# Fitting a nanobody to a Paenibacillus thioesterase

A phenylalanine in one of the target's strands offers a binder two things: an aromatic ring to lean on and a backbone to pair with. Other strands, a helix and the N-terminal loop complete this site on a Paenibacillus protein of the 4-hydroxybenzoyl-CoA thioesterase family.

Target: MGKELQKLEMSRWFTTDLRVRYQESDQMGVVYHANYLNWFEIGRTEMIRELGITYRSMEEQGILLPVIELDMKFKQPARYDDHITIFTRITNFTKLRISYSYEIRRLTPDQYTHIQSSAGKWLGDELPGDLLVTGTTGHVWLNREWRPIRLDSVAPNLYNALAQSLANGGNIDV

Starting nanobody: DVQLVESGGGLVQPGGSLRLSCAASESDDIIINMAWYRQGPGEQRELVAVIRLGGSTSYADSVKGRFTISRDNAKNMVYLLMSNLRPEDTAVYYCNRDPNSPWGQGTQVTVSS

This is the structural model for those sequences.
Amino acid sequence: MGKELQKLEMSRWFTTDLRVRYQESDQMGVVYHANYLNWFEIGRTEMIRELGITYRSMEEQGILLPVIELDMKFKQPARYDDHITIFTRITNFTKLRISYSYEIRRLTPDQYTHIQSSAGKWLGDELPGDLLVTGTTGHVWLNREWRPIRLDSVAPNLYNALAQSLANGGNIDV
Amino acid sequence: DVQLVESGGGLVQPGGSLRLSCAASESDDIIINMAWYRQGPGEQRELVAVIRLGGSTSYADSVKGRFTISRDNAKNMVYLLMSNLRPEDTAVYYCNRDPNSPWGQGTQVTVSS
């Protein structure tokens, strides 16, 4: 089987690494499922930071971005001291909304070391490790009064920065 | 969130052509990537073709040169033009923006030998 195959890939995934802490485990010896929501938040906030944007800076401009939709599917449990990578990407972006997709995977020590030694934080569609959880979140752009806004009108520089980043396939550009 | 509706499937003879359509519910959405998948009888769903926001495309080896994915951003439509169809292309075809997102009903393509 020596043929070379071009990989069919949708887009790049942003990576965020953690080790499961004892307090995240429940009495059954596995991560209590609510903690995966916290991990989704970690993934998307770190990804947005890598794109040059912080949630704090959005709030300083009077922009809120609450979660309005959530899907999760649990495949296998995470356990204390597992090496976890949170894979995050943006799947839809509008003047009114933004949506993310997530995969939570457990890595072997060799896989974890390889990712830690990588120069980039972005991977293609062939993700390493055992798939534990998949999910999506949907969010809406609001002002401080919790009223919907159009992001391109209220924060055109933020809107254009996100749109440009996404046109480049989610990769960080100069 | 955006709903996607597949259409355009049908029964076709080997060597024939079909054009599948994928309609999104909101015309001003920026749908980052769109893909066609298919699932044959007793098989797992497989990725067939991808079109990205910037217009680049990728195809499974089994369909390269025969299938063409395209998009109309103004209408928020994605298409799959299938040419020179073979019996092994028989499947339910689905479009999606991400495999972790909800799936639509799909559209059946049957290539009768």
């Amino acid at each position: 089987m020596g043929k070379e195959l071009q990989k069919l890939e949708m887009s790049r995934w942003f990576t965020t690494d953690l080790r499961v802490r004892y307090q995240e485990s429940d009495q059954m010896g596995v991560v209590y499922h609510a903690n995966y929501l916290n991990w989704f938040e970690i993934g998307r906030t770190e990804m947005i930071r890598e794109l040059g944007i912080t949630y704090r800076s959005m709030e300083e401009q009077g922009i809120l971005l609450p979660v309005i939709e959530l899907d999760m599917k649990f495949k296998q449990p995470a356990r204390y001291d597992d090496h976890i990578t949170i894979f995050t990407r943006i799947t839809n972006f509008t003047k009114l909304r933004i949506s993310y997709s997530y995969e939570i995977r457990r890595l072997t020590p060799d896989q974890y070391t390889h990712i830690q030694s990588s120069a980039g934080k972005w991977l293609g569609d062939e993700l390493p490790g055992d798939l534990l959880v998949t999910g999506t979140t949907g969010h809406v752009w609001l002002n401080r009064e919790w009223r919907p806004i159009r992001l391109d009108s209220v924060a055109p520089n933020l809107y254009n920065a996100l749109a440009q980043s996404l046109a480049n396939g989610g990769n960080i550009d100069v | 969130d955006v709903q996607l509706v597949e259409s355009g499937g049908g029964l076709v003879q080997p060597g024939g052509s079909l054009r599948l359509s994928c309609a999104a519910s909101e015309s001003d959405d920026i749908i980052i990537n769109m893909a066609w998948y298919r699932q044959g009888p007793g098989e797992q769903r497989e990725l067939v073709a991808v079109i990205r926001l910037g217009g680049s495309t990728s195809y499974a080896d089994s369909v390269k040169g025969r299938f063409t994915i395209s998009r109309d951003n103004a209408k928020n439509m994605v298409y799959l033009l299938m040419s020179n169809l073979r019996p092994e292309d028989t499947a339910v075809y689905y479009c999606n923006r991400d495999p972790n997102s909800p799936w639509g009903q799909g559209t059946q393509v049957t290539v009768s030998s």

All structures and binding effects here are computed, not measured. Numbering runs sequentially along each chain rather than by an antibody scheme. Substitutions are always in the binder, and each variant is compared with the baseline, the best design so far.

## 1. Positions 53 and 101

What do the aromatic substitutions Leu53→Phe in CDR2 and Ser101→Tyr in CDR3 bring?

Result: Predicted binding is about the same, so neither is kept. Where serine only grazes target Thr136, tyrosine rests against it and hydrogen-bonds to target Thr91 and the Tyr100 backbone. However, position 53 keeps target Ala167 but loses Leu166, and binder Asp28 loses its salt bridge to target Arg150. Gains and losses may cancel.

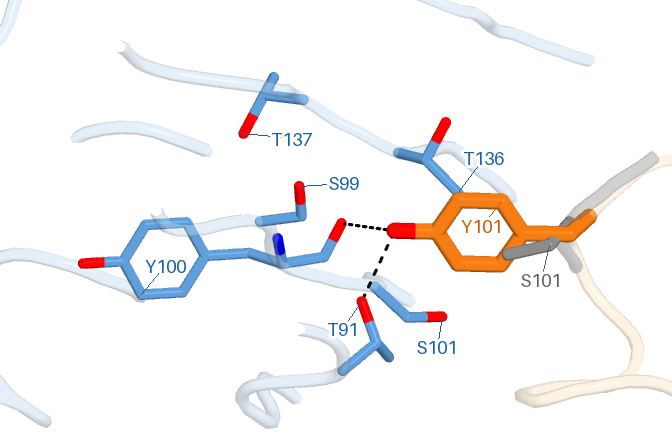
Ser101→Tyr near target Thr91, Tyr100 and Thr136, with the old side chain gray, the new one orange and target residues blue. Dashes in these pictures mark polar contacts in a single prediction; the text goes by what most predictions agree on, which may be fewer bonds.

## 2. Positions 30 and 100

How does the binder take Ile30→Trp in CDR1 with Asn100→Val in CDR3?

Result: It is predicted to bind far more weakly, with no reliable placement on the target. In the baseline, Ile30 lies against target Phe93 and pairs with its backbone, while Asn100 hydrogen-bonds to target Ser101. Tryptophan may crowd the first contact, and valine's side chain cannot make the second.

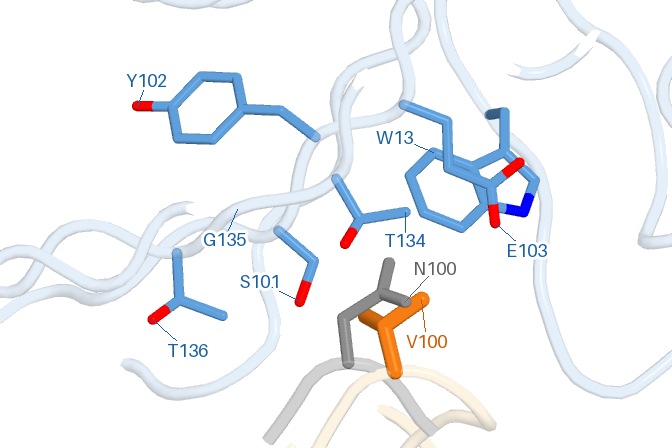
Asn100→Val near target Ser101, Glu103 and Thr134.

## 3. Positions 100 and 102

What about Asn100→Leu with Pro102→Asn, both in CDR3?

Result: The pair is expected to hurt badly. No dependable complex emerges. Leucine approaches asparagine in size but lacks the amide that bonds to target Ser101. Binder Pro102 has no lasting target contact, though replacing it could loosen the loop.

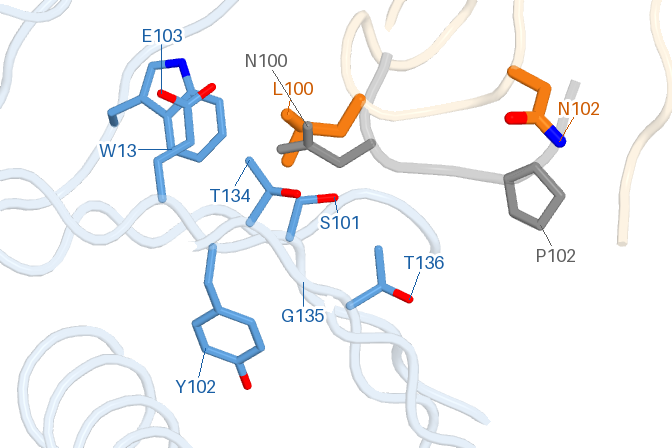
Asn100→Leu and Pro102→Asn, with target Ser101, Glu103 and Thr134.

## 4. Positions 29, 53 and 58

What follows from Asp29→Gln in CDR1, with Leu53→Phe and Ser58→Ala in CDR2?

Result: This is a better predicted binder, and all three substitutions enter the baseline. Ser58 touches target Leu8, whereas alanine also meets Leu5, and a methyl plausibly suits these leucines better than a hydroxyl. Gln29 loosens the contact with target Thr94, and Phe53 again retains only Ala167. The backbone bond to target Phe93 passes from binder Ile30 to Ile31. No single substitution can claim the gain.

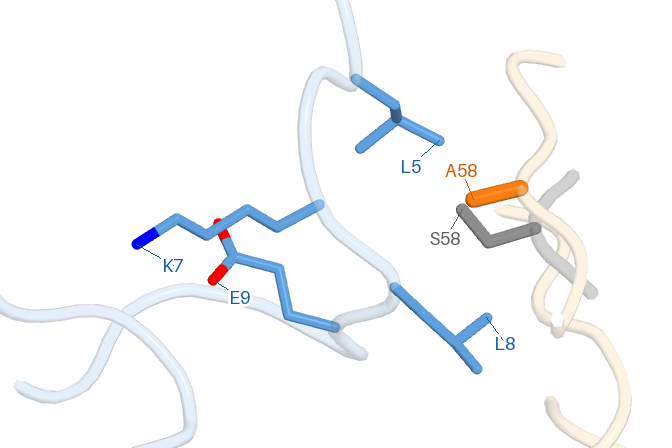
Ser58→Ala beside target Leu5 and Leu8.

## 5. Positions 32 and 59

How does Ile32→Tyr in CDR1 fare alongside Tyr59→Arg beside CDR2?

Result: The variant is a much poorer predicted binder, and its position is uncertain. Ile32 sits against target Thr91 and Asn92, where a ring may not fit. Tyr59 only brushes target Leu8, so its contacts explain little.

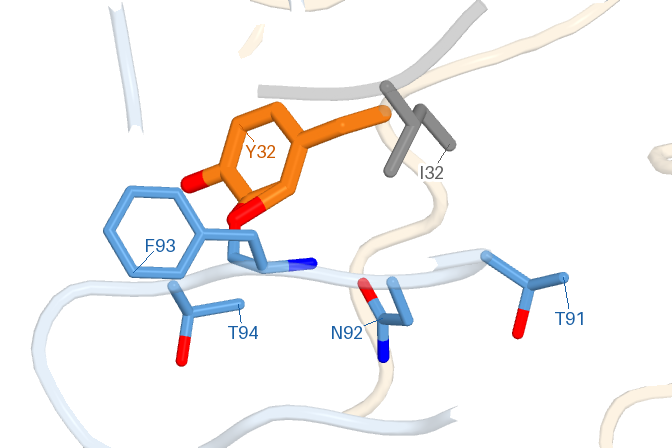
Ile32→Tyr near target Thr91, Asn92 and Phe93.

## 6. Positions 57 and 100

What happens with Thr57→Leu in CDR2 and Asn100→Arg?

Result: Far weaker binding is predicted, without a trustworthy pose. Baseline Asn100 now bonds to both Ser101 and Glu103 of the target. Arginine could in principle pair with the glutamate, but may be too long here. The change at Thr57, which lies by target Leu5, could also contribute.

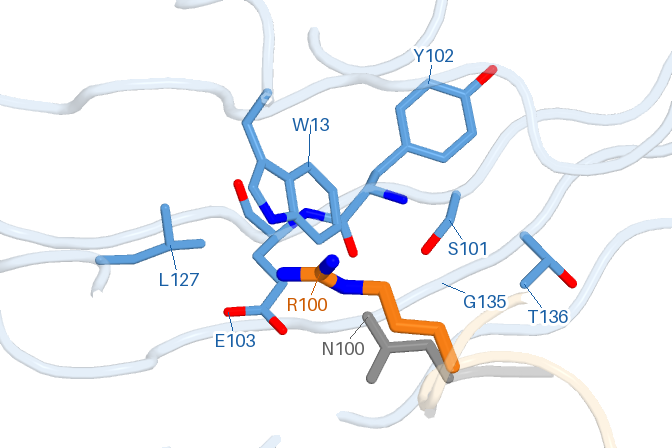
Asn100→Arg overlaid on the baseline pose, near target Ser101 and Glu103.

## 7. Positions 26, 59 and 100

How do Glu26→Thr in CDR1, Tyr59→Phe and Asn100→Leu work together?

Result: They are expected to hurt severely, leaving the binding mode unresolved. Glu26 and Tyr59 make only glancing contact, with target Thr94 and Leu8 respectively. Suspicion falls on losing Asn100's hydrogen bonds, although that position is never changed alone.

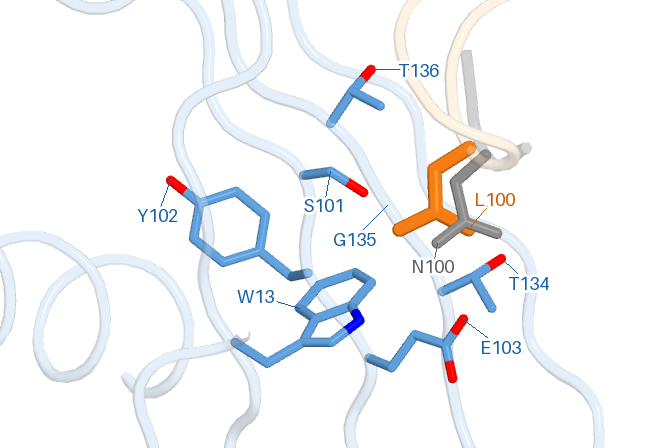
Asn100→Leu overlaid on the baseline pose, near target Ser101, Glu103 and Thr134.

## 8. Positions 53, 59 and 101

What is the effect of Phe53→Ile, Tyr59→Trp and Ser101→Asn?

Result: This variant is predicted to bind more weakly and is set aside. Isoleucine recovers the contact with target Leu166, while the other two positions remain peripheral. Elsewhere, binder Ile31 loses its backbone bond to target Phe93, and Ile30 leaves target Thr94. Those losses may outweigh new contacts from binder Asp28 and Gln29.

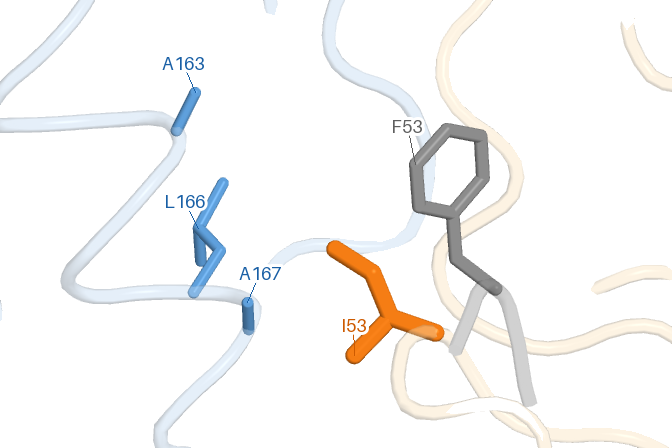
Phe53→Ile beside target Ala163, Leu166 and Ala167.

## 9. Positions 31 and 97

What comes of Ile31→Trp in CDR1 and Arg97→Phe in CDR3?

Result: The design becomes a far poorer predicted binder, with no credible docking. Ile31 nestles among target Phe93, Ala163 and Leu166, a nonpolar patch that tryptophan may overfill. Phenylalanine also replaces the flexible, charged side chain resting on target Thr91.

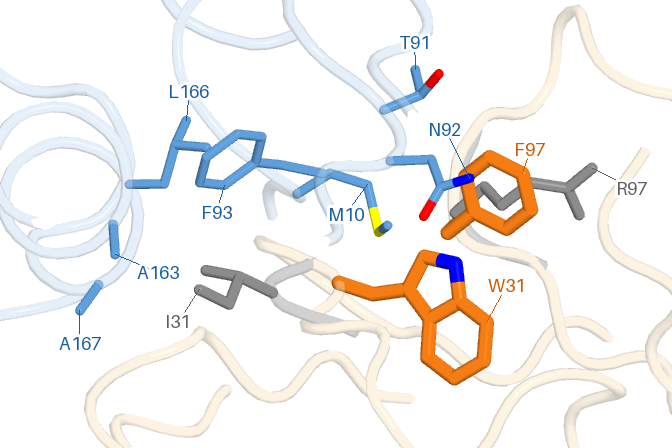
Ile31→Trp and Arg97→Phe overlaid on the baseline pose, with target Thr91, Phe93, Ala163 and Leu166.

## 10. Positions 50 and 101

Where do Val50→Ile in CDR2 and Ser101→Asp lead?

Result: They are expected to hurt greatly, and the complex is left undefined. Val50 already lies against target Glu9 and Met10, perhaps without room for another carbon. Since bulky tyrosine is accommodated at binder position 101, any trouble from aspartate more likely reflects charge than size.

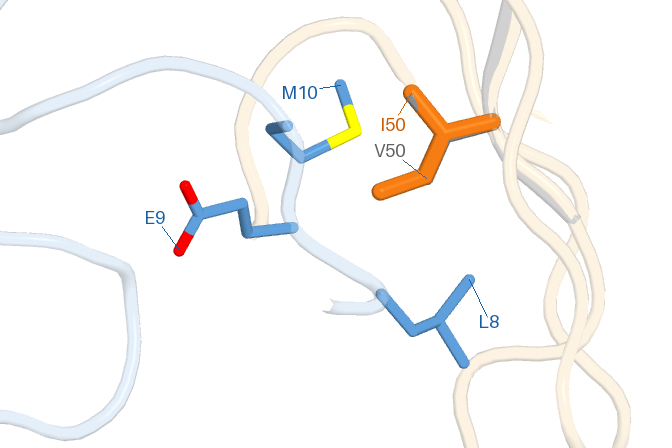
Val50→Ile overlaid on the baseline pose, beside target Leu8, Glu9 and Met10.

## 11. Positions 29 and 33

How does CDR1 respond to Gln29→Ser and Asn33→Pro?

Result: The nanobody is predicted to bind much more weakly, and cannot be placed with confidence. Gln29 hardly engages the target, but Asn33 hydrogen-bonds to the target Met10 backbone. Proline cannot donate that bond and may distort the binder's own backbone.

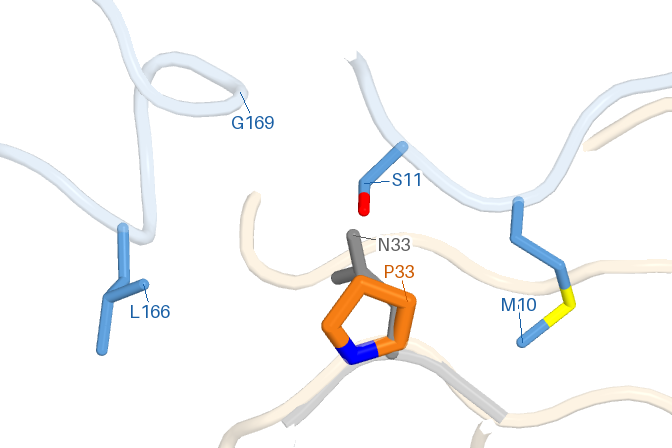
Asn33→Pro near target Met10 and Ser11.

## 12. Positions 52 and 98

What do the charge-preserving Arg52→Lys in CDR2 and Asp98→Glu in CDR3 do?

Result: A far poorer predicted binder emerges, lacking a reliable pose. Arg52 hydrogen-bonds to the backbone of target Glu9 and Met10. Asp98 forms a salt bridge with target Arg89 and a hydrogen bond with target Ser101. Both charges survive, so reach and bonding geometry probably matter at one or both positions.

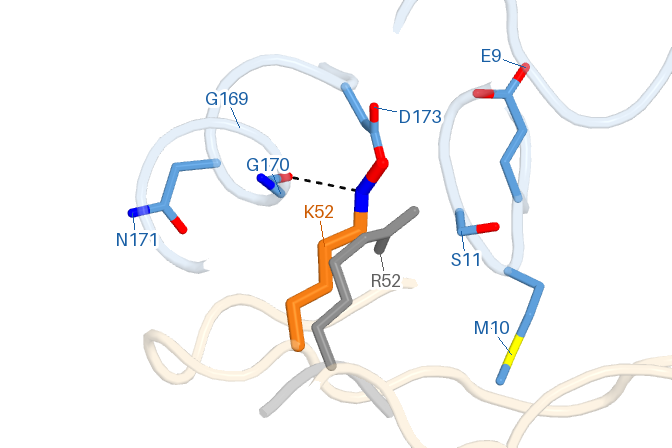
Arg52→Lys near target Glu9, Met10 and Ser11.

## 13. Positions 52 and 54

And Arg52→His with Gly54→Asn, both in CDR2?

Result: The variant is predicted to bind more tightly, and both substitutions join the baseline. Histidine keeps arginine's contact with target Leu5 and its bonds to the Glu9 and Met10 backbone, while adding contact with Gly169. A flat hydrogen-bonding group may therefore matter more than charge. Asn54 extends glycine's faint contact with target Ala167 to Asn168 and Gly169, and binder Ile31 now reaches Ala167. The two substitutions' shares cannot be separated.

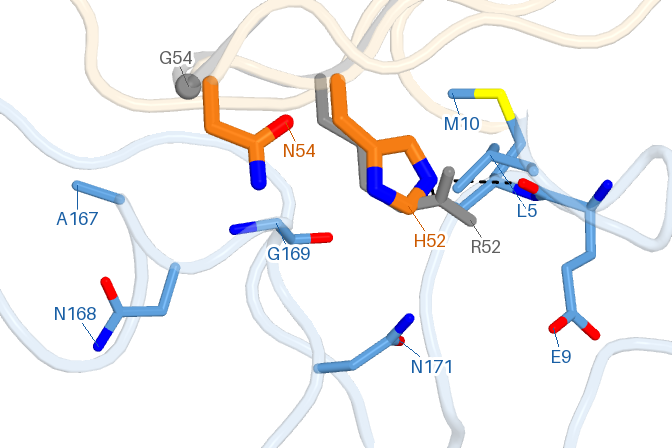
Arg52→His and Gly54→Asn among target Leu5, Glu9, Met10, Ala167 and Gly169.

## 14. Positions 31, 33 and 58

What about Ile31→Leu, Asn33→Asp and Ala58→Ser, which all roughly preserve size?

Result: Together they are expected to hurt heavily, and no convincing pose remains. Leucine branches differently against target Phe93 and the helix, while aspartate lacks the donor for a bond to a target Met10 carbonyl. Ser58 is compatible with the starting pose, making the other two likelier causes.

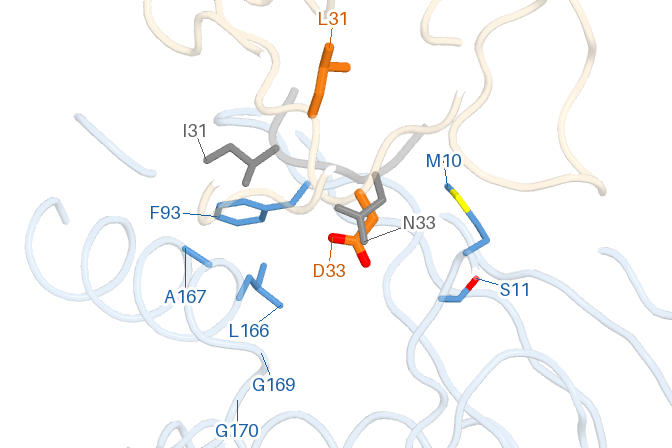
Ile31→Leu and Asn33→Asp, with target Met10, Phe93, Leu166 and Ala167.

## 15. Positions 26, 31 and 54

How does the design handle Glu26→Met, Ile31→Asn and Asn54→Pro?

Result: Predicted binding is much weaker, and the orientation is uncertain. Positions 26 and 54 only skim the target in the baseline, though proline could reshape CDR2. Asparagine at 31 replaces a hydrocarbon with a polar amide, probably a poor match for target Phe93, Ala163, Leu166 and Ala167.

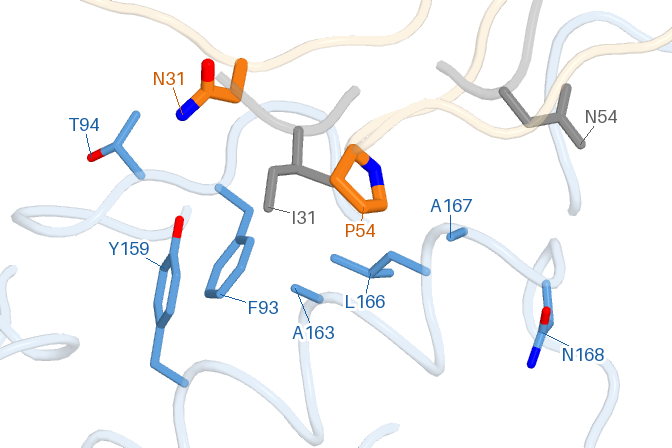
Ile31→Asn and Asn54→Pro, with target Phe93, Ala163, Leu166 and Ala167.

## 16. Positions 33 and 97

What changes with Asn33→Trp and Arg97→Leu?

Result: This is a far poorer predicted binder, and it sits differently on the target. Leu97 keeps arginine's contact with target Thr91, but Trp33 trades the Met10 hydrogen bond for contact with target Arg12. Binder Asp28 loses its salt bridge, and the backbone bond to target Phe93 slips back to binder Ile30. The bulky ring may force the shift.

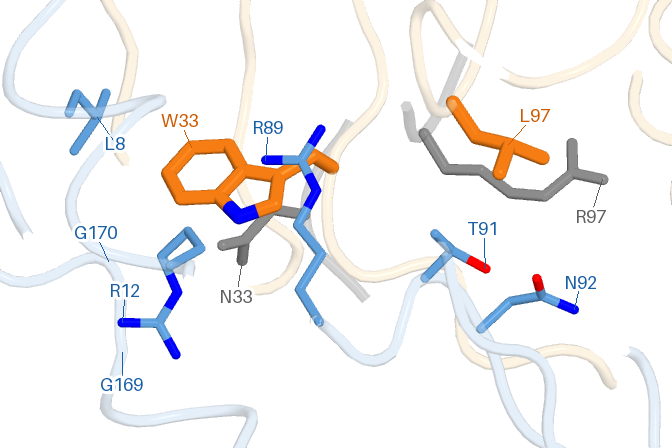
Asn33→Trp and Arg97→Leu, with target Arg12, Arg89 and Thr91.

## What this target wants

The best design is variant 13, carrying Asp29→Gln, Arg52→His, Leu53→Phe, Gly54→Asn and Ser58→Ala. It is a far better predicted binder than the start, with a moderately confident interface.

Final nanobody: DVQLVESGGGLVQPGGSLRLSCAASESDQIIINMAWYRQGPGEQRELVAVIHFNGSTAYADSVKGRFTISRDNAKNMVYLLMSNLRPEDTAVYYCNRDPNSPWGQGTQVTVSS

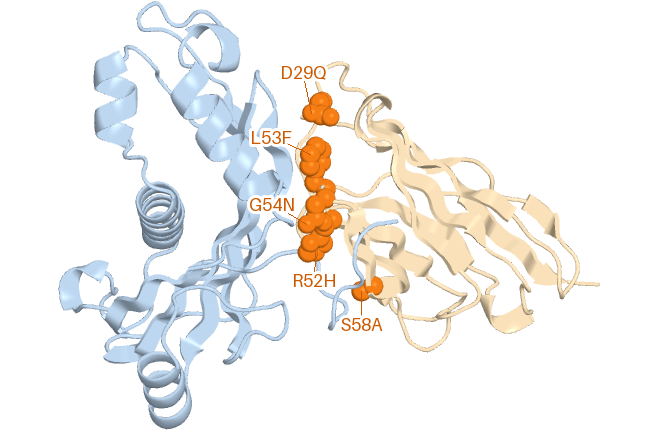
The final complex, with the target pale blue, the binder pale orange and side chains differing from the start as orange spheres.

Although every variant combines substitutions, a pattern emerges. In CDR1, the predictions favor isoleucine at 31, paired with target Phe93 and tucked against the helix, isoleucine at 32 beside target Thr91, and a small amide at 33 for the target Met10 backbone. Binder Asp28 supplies an acid for target Arg150.

In CDR2, they favor compact nonpolar Val50 and Ala58 against the target's N-terminal loop, a flat hydrogen-bonding His52, and a hydrophobic residue at 53 beside target Ala167. Binder residues 55 to 57 also bond to that loop's backbone. In CDR3, they favor short polar side chains: Asp98 for target Arg89, and Asn100 for target Ser101 and Glu103.

The predictions argue against large rings at binder positions 30 to 33, against replacing Asn100 with a nonpolar or long side chain, and against assuming that similar size or charge makes a substitution safe.